Mutations in a minibinder directed at an EthD domain-containing protein

The target was an EthD domain-containing protein from Steroidobacteraceae.

Target sequence: MDRRTSLSLLTVGLATAGLSGAATADDTGGIKLMVLYGPPPNPEEFEKYYLGVHMPLVAAIKGARRMEAAKCLPQADGSPPAFYRVFEMWFDSPEHMAAVFDTPEGKKVRADVPNFTSGTTVTRLVCKRD

Starting minibinder sequence: EEEEEEESEESEEEYSFQESFLDFLFDKNPDLKRRFKEAEEENGDDSYSENQIEFKYNFLRDNFPEDFEEFLRRYYRSQ

Predicted starting complex, target first:
Amino acid sequence: MDRRTSLSLLTVGLATAGLSGAATADDTGGIKLMVLYGPPPNPEEFEKYYLGVHMPLVAAIKGARRMEAAKCLPQADGSPPAFYRVFEMWFDSPEHMAAVFDTPEGKKVRADVPNFTSGTTVTRLVCKRD
Amino acid sequence: EEEEEEESEESEEEYSFQESFLDFLFDKNPDLKRRFKEAEEENGDDSYSENQIEFKYNFLRDNFPEDFEEFLRRYYRSQ
Repeated sequence: MDRRTSLSLLTVGLATAGLSGAATADDTGGIKLMVLYGPPPNPEEFEKYYLGVHMPLVAAIKGARRMEAAKCLPQADGSPPAFYRVFEMWFDSPEHMAAVFDTPEGKKVRADVPNFTSGTTVTRLVCKRD
Repeated sequence: EEEEEEESEESEEEYSFQESFLDFLFDKNPDLKRRFKEAEEENGDDSYSENQIEFKYNFLRDNFPEDFEEFLRRYYRSQ
């Protein structure tokens, strides 16, 4: 057991910086935006646009706590999932979310959604996190 | 202070790996590179942007799995 390691953990400033800066506080509270895409009539065309045009715009968004994109898997019995793809963003508050989408990058992303979803449902949920 | 430097060093190593994959994928896909670069150029300097590297890495890794596996083979071969 190295005493330097133990002493570093006991250092007040380091404990504050390490523990209070830990992702644990960032993983709780706030709000989450979910964008759920229904099954598109042509998944190949959807994917081409989504990967090649939409996601580059999304990747330019700054200031969100976190963003994730996922393609939904078949259900356990092999049947199609209720949704095709999900996109999620995390924010501190509704005001934080509004500020991010008021940026040029946020406006471009929101404006682009109709360009690839005319044959696909788009469901938006804003959830308060526990 | 030394623990802050250690955290910064560990973060830099993780971003270095993620950026290495992004470079590999973009070298193989010039049109994809152009689209991501054009989207980023509107406000080029941003102190918040480290989450963008992680998002790009996660998204592209998951959507180009064969390229990611090839990258891993090359990466570990070069060690």

All structures and effects described here were predicted by computation, and none was confirmed by experiment.

The first design combined the binder mutations R35N and N51I, and the modelled interface improved. N35, in the second helix, kept the arginine's hydrogen bond to the backbone of target G52 and its packing against G52 and P56. In the third helix, I51 exchanged hydrogen bonds to the backbone of target A64 and R65 for packing against R65. The binder also shifted, and the gain could not be assigned to either mutation alone. Both were carried forward.

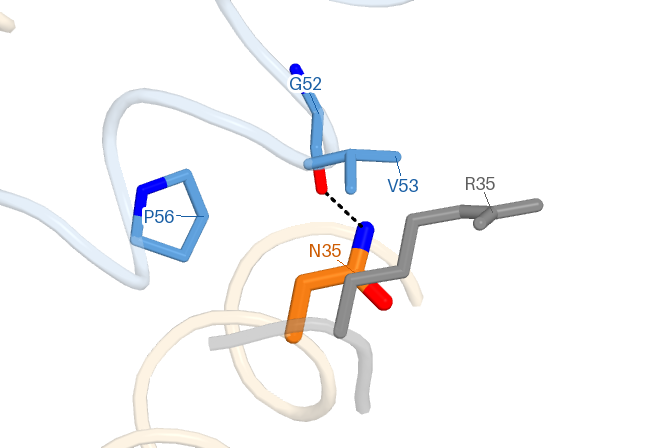
R35N beside target G52, V53 and P56, with the old side chain in gray, the new one in orange and target residues in blue. Dashes in these pictures mark polar contacts in a single prediction; the text counts only contacts that most of the models share.

Q52Y, in the third helix, was predicted to be severely damaging. The glutamine had formed hydrogen bonds to the backbone of target A59, A60 and I61. The tyrosine instead lay against I61, K62 and M67 and bonded to the backbone of G63, while binder N43 gained contact with target A60. These new contacts apparently could not replace a flexible amide suited to the exposed backbone at the end of a target helix.

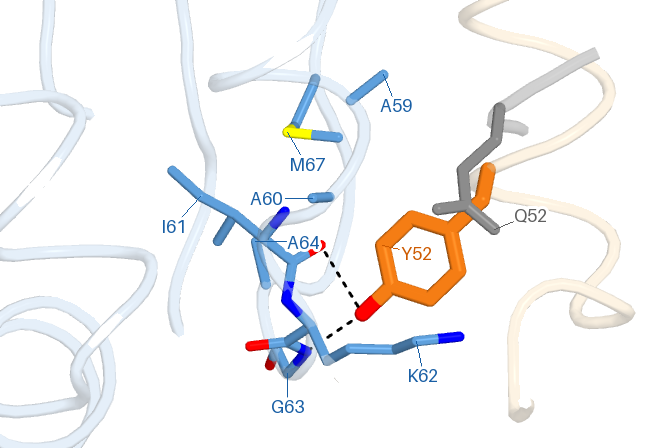
Q52Y with target residues A59 to A64 and M67.

With L32T and F55L, the design came out far behind in the prediction, and no reliable binding arrangement emerged. Binder L32 had only grazed target L51, whereas F55 had rested on a broad, largely hydrophobic patch formed by target M55, V58, A59, M67, E68, A69 and F87. Loss of the ring was the likelier cause, although the pair did not isolate it.

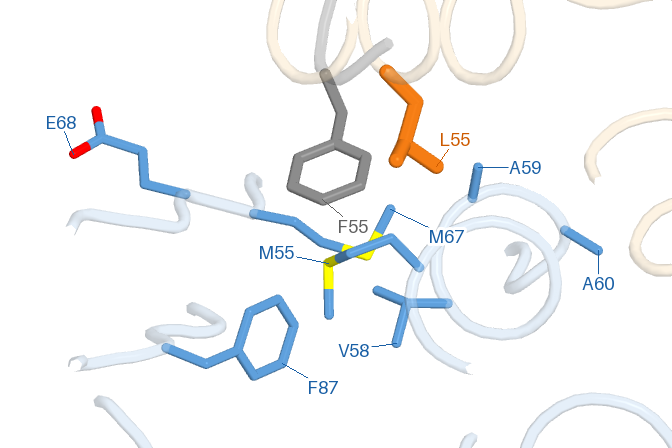
F55L, overlaid on the earlier pose, with target M55, V58, A59, M67 and F87.

E12D was predicted to be tolerated. Neither acidic side chain at this first-helix position held a lasting contact with the target, and the best design so far was retained.

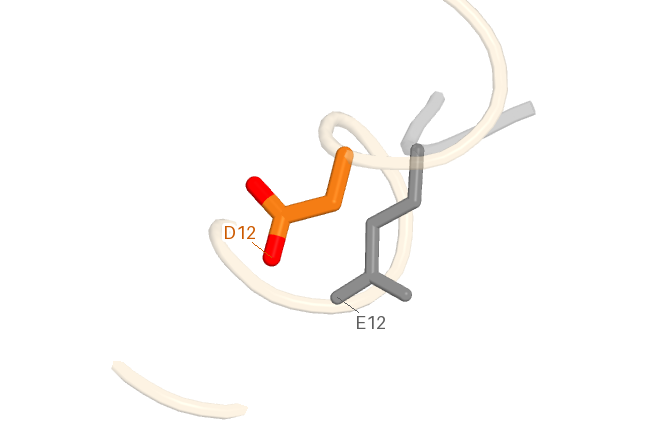
E12D, with the old binder overlaid on the new pose and no target residue near enough to draw.

The modelled interaction became much weaker with E5Q, E54W and F55M, and the binder could not be placed with confidence. Binder E5 had made no consistent contact and E54 had only brushed target R66. Suspicion therefore fell on position 55, where methionine preserved hydrophobicity but lacked the flat, rigid face of phenylalanine. The bulky new tryptophan might also have contributed.

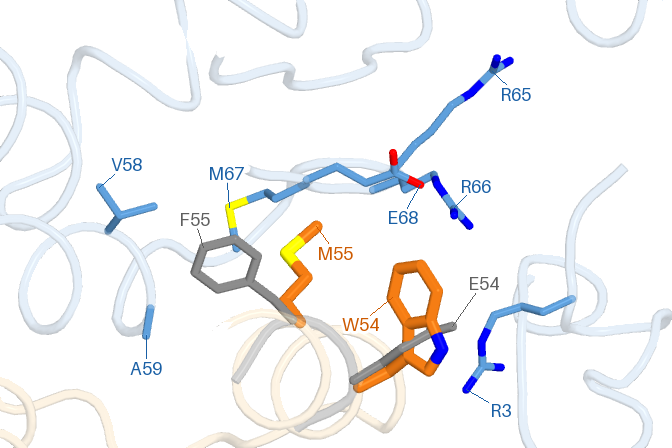
F55M and E54W, overlaid on the earlier pose, with target V58, A59 and R65 to E68.

F55I, made alone, caused the modelled interface to deteriorate sharply, again leaving no dependable pose. This time the loss could be attributed to binder position 55. A short, branched side chain probably could not span the patch from target M55 to F87 as the ring had.

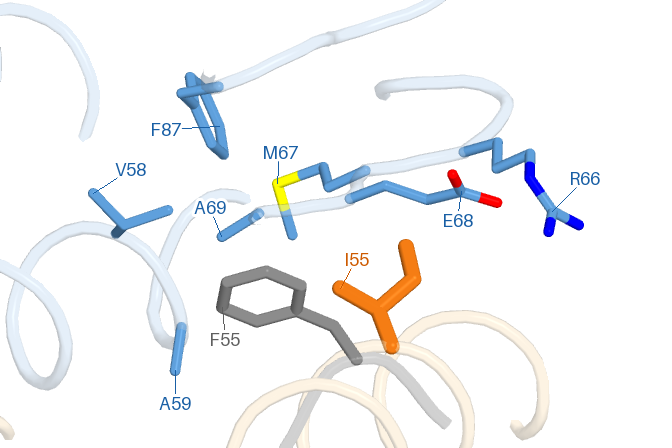
F55I, overlaid on the earlier pose, with target V58, A59, M67, A69 and F87.

The pairing of E42P with F55R came out far behind in the prediction and yielded no trustworthy placement. Binder E42 had formed a salt bridge with target K108, which proline could not supply, and proline might also have distorted the second helix. Arginine brought a charge to the position that had covered the hydrophobic patch. Either change could have been responsible.

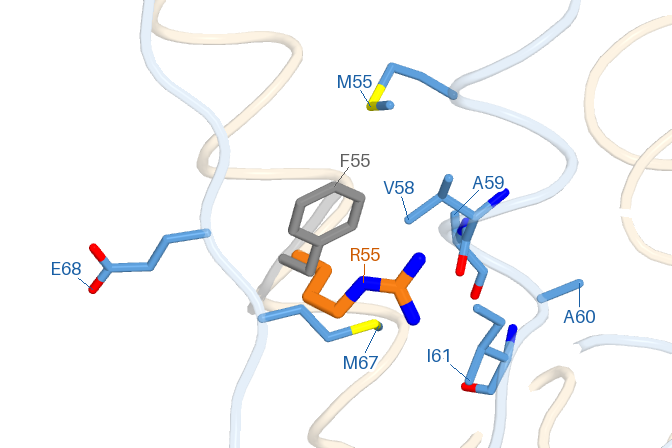
F55R, overlaid on the earlier pose, with target M55, V58, A59, M67 and E68.

E10M left the modelled interaction essentially unchanged and was not kept. The glutamate, in the first helix, had only skimmed target L9, and the methionine found no regular partner. Binder N35 stopped packing on target G52 as the pose shifted, at no evident cost.

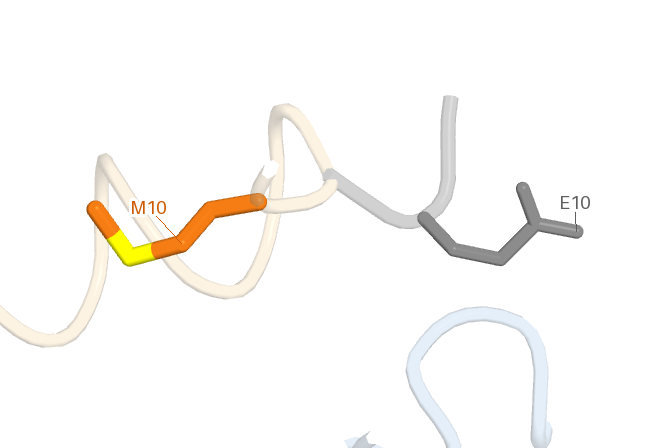
E10M, with the old binder overlaid on the new pose and no target residue near enough to draw.

Together, E14D, E50K and Q52H were predicted to be highly damaging. The first two removed only marginal contacts, with target L9 and R4 respectively. H52 kept the hydrogen bond to the backbone of target I61 and packed on K62, but lost the bonds to A59 and A60. Binder A39 also left target L57, while N43 gained contacts with A60 and K62. The resemblance to Q52Y suggested that the missing glutamine mattered most.

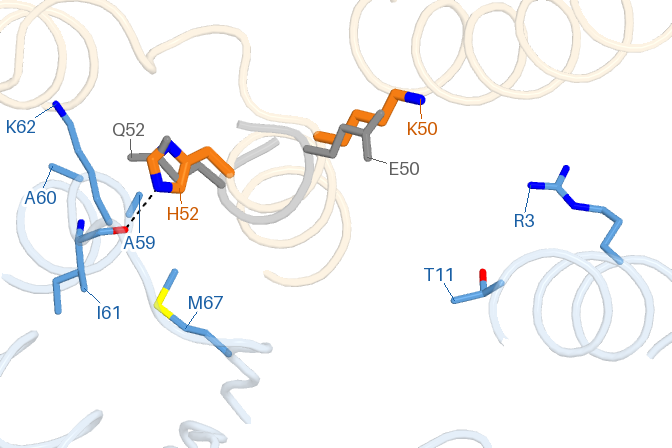
Q52H and E50K with target R3, T11, A59 to K62 and M67.

With Y48P, the modelled interaction got stronger. The position lay in the loop between the binder's second and third helices. Its tyrosine had touched target K62 in the starting design but no longer did so consistently, and proline made no steady contact either, so the contacts did not explain the gain. Proline restricts the backbone and may have favored a useful loop shape. This became the best design so far.

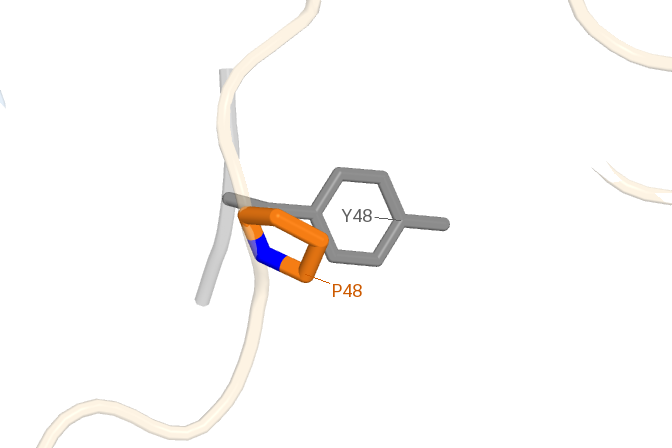
Y48P, with the old binder overlaid on the new pose and no target residue near enough to draw.

The design carrying E14R, I51K and Q52T came out behind in the prediction. Binder position 14 remained out of steady contact, and K51 only brushed target A64 and R65, where isoleucine had packed on R65. T52, probably too short to reach, lost the glutamine's hydrogen bonds to the target backbone. Elsewhere, binder F55 lost contact with target A69, and binder F64 with target L51.

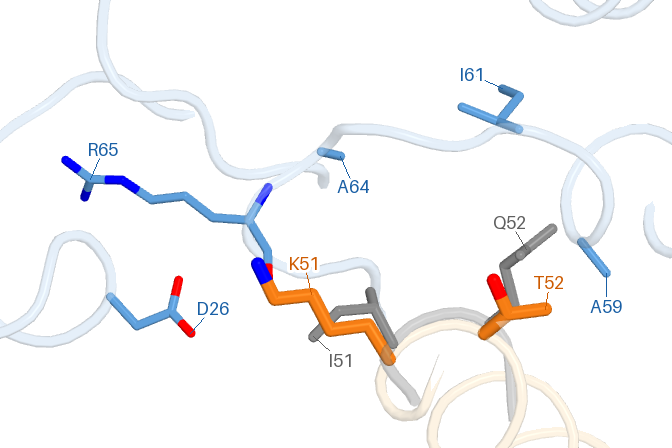
Q52T and I51K, with the old binder overlaid on the new pose, near target A59, I61, A64 and R65.

L32M made no appreciable difference to the modelled interface and was set aside. The leucine's faint contact with target L51 disappeared, suggesting that this second-helix position contributed little directly.

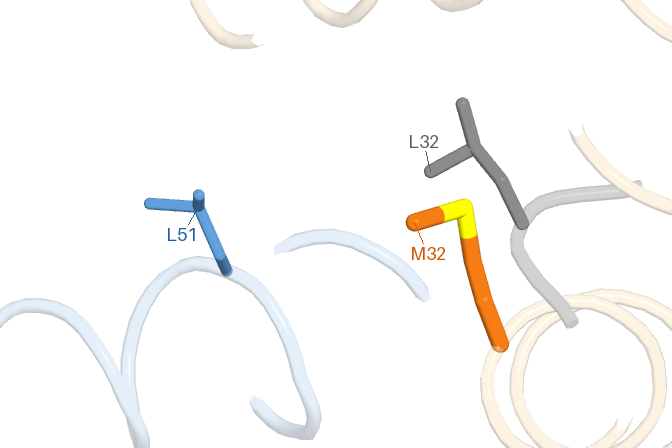
L32M beside target L51.

The modelled interface deteriorated greatly with E40Q, F55I and F59V. Binder position 40 grazed target A60 both before and after. I55 reached only A59 and M67 of the patch that the ring had covered. In the same helix, F59 had packed on target Y50, L51, M55 and A69, of which valine retained just M55, and binder F64 lost target L51. Given its earlier effect alone, F55I could have accounted for the decline.

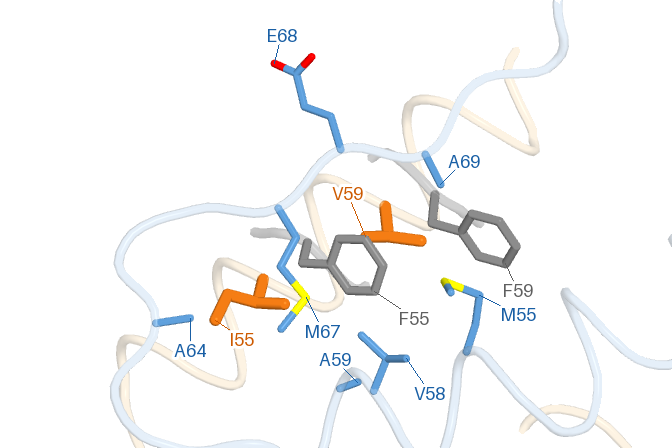
F55I and F59V with target M55, V58, A59, M67 and A69.

The combination of E19M, N43A and F59V was predicted to be advantageous. Binder position 19, in the first helix, made no stable contact in either form, and A43 packed on target E105 as the asparagine had. V59 again touched only target M55, and binder F64 again lost target L51. The contacts offered no explanation for the gain, although alanine may have stabilized the second helix. The result did show that the ring at binder position 59 was dispensable in this setting. All three mutations entered the best design so far.

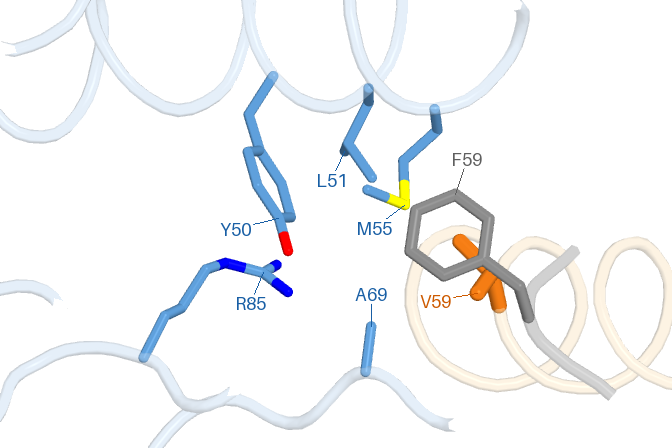
F59V with target Y50, L51, M55, A69 and R85.

F36I made the modelled interaction far weaker. From the second helix, the phenylalanine had covered target M55, P56 and A59, whereas isoleucine reached only P56. The ring probably supplied the reach needed to cover this nonpolar face of the target helix, next to binder F55.

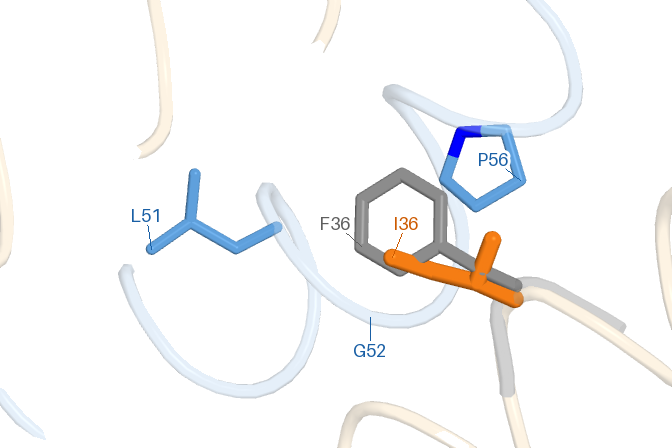
F36I, with the old binder overlaid on the new pose, near target L51, G52 and P56.

S47V with N63Q was predicted to be damaging. Binder position 47, in the loop, had no persistent contact before or after. At the end of the third helix, Q63 still packed on target L51 but lost the asparagine's hydrogen bond to R85. The extra methylene may have misplaced the amide, though an effect of valine on the loop could not be excluded.

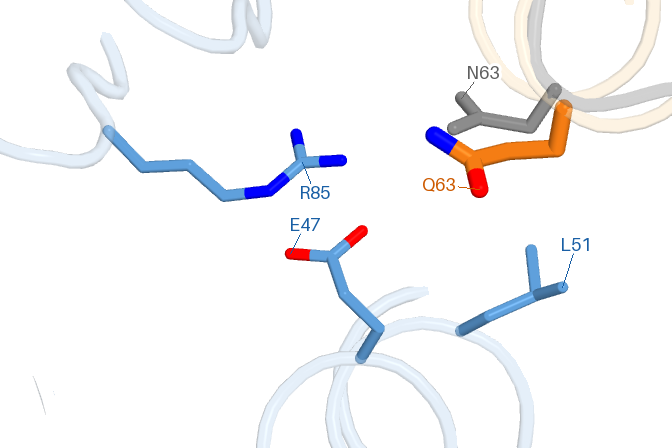
N63Q, with the old binder overlaid on the new pose, near target E47, L51 and R85.

A design with F36Y, A43L and F55W came out well behind in the prediction, by a large margin. Y36 preserved the phenylalanine's contacts, while L43 moved from target E105 to A60 and K62, and binder E42 gained packing on target K108. W55 remained on target M55, V58, A59 and M67 and added a hydrogen bond to the M67 backbone, but lost E68, A69 and F87. The larger ring may have fitted the patch poorly, although its effect was not separated from the others.

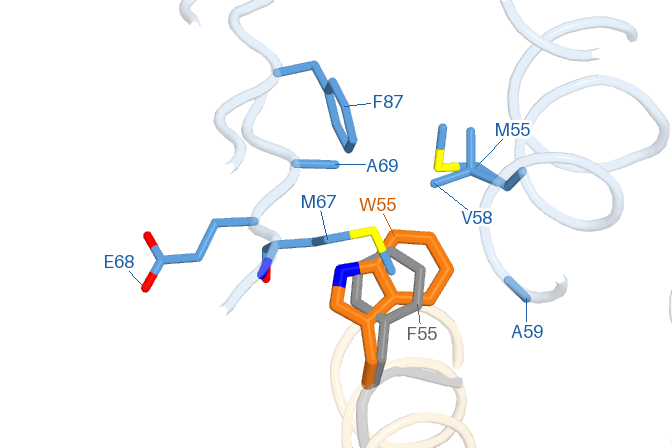
F55W, with the old binder overlaid on the new pose, near target M55, V58, A59, M67 to A69 and F87.

I51K on its own was predicted to be tolerated and was not adopted. Lysine replaced packing on target R65 with a hydrogen bond to its backbone, and binder Q52 lost its bond to target I61 while keeping those to A59 and A60. Although the background had changed, this suggested that the earlier decline with E14R, I51K and Q52T owed more to the threonine than to the lysine.

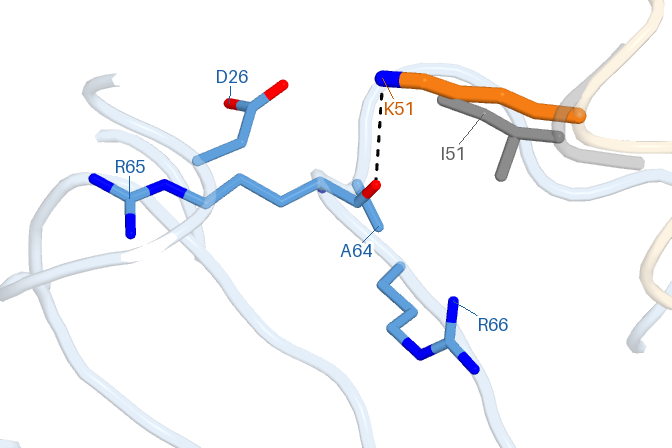
I51K with target D26, A64, R65 and R66.

With S20A, L32M and E54R, the modelled interface neither improved nor deteriorated. Binder L32 gave up slight contacts with target L51 and G52, and none of the new side chains engaged the target steadily, even with the charge reversed at position 54. The best design so far stayed in place.

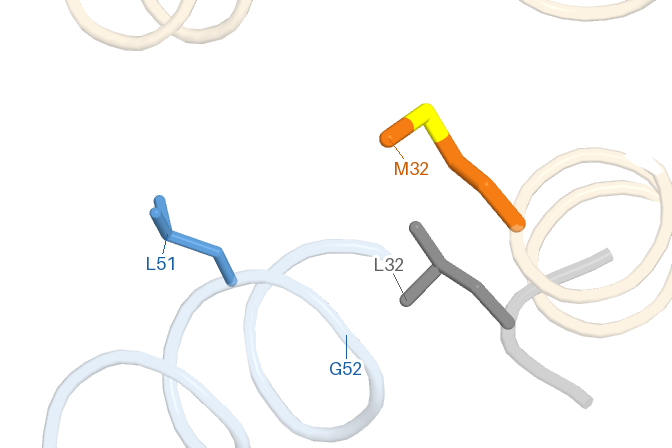
L32M beside target L51 and G52.

The best design overall carried E19M, R35N, N43A, Y48P, N51I and F59V. It came out far ahead of the starting design in the prediction, and its interface, which included a salt bridge from binder D45 to target K62, was modelled with confidence.

Final minibinder sequence: EEEEEEESEESEEEYSFQMSFLDFLFDKNPDLKRNFKEAEEEAGDDSPSEIQIEFKYNVLRDNFPEDFEEFLRRYYRSQ

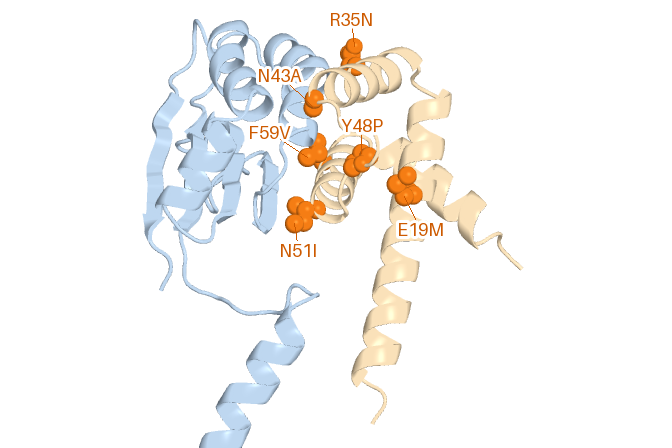
The final complex, with the target in pale blue, the binder in pale orange and side chains that differ from the start as orange spheres.

Taken together, the predictions favored a binder whose second and third helices covered the target helix from L51 to A60 and the neighboring strands. They favored phenylalanine at binder position 55, on the patch around target M55, V58, M67 and F87, and at position 36, over target M55, P56 and A59. They also favored glutamine at position 52, bonded to the backbone of target A59 and A60. Every design that replaced one of these residues fell behind, and isoleucine at 36 or 55 and tyrosine at 52 were each enough to do so alone, making them the clearest substitutions to avoid.

On less direct evidence, the predictions supported keeping binder N63 opposite target R85 and binder E42 opposite target K108. Proline was preferred to tyrosine in the binder loop at 48, and the smaller N35, A43 and V59 were all accommodated. Binder position 51 accepted isoleucine or lysine, while position 32 and the tested sites in the first helix showed little sign of needing a particular side chain.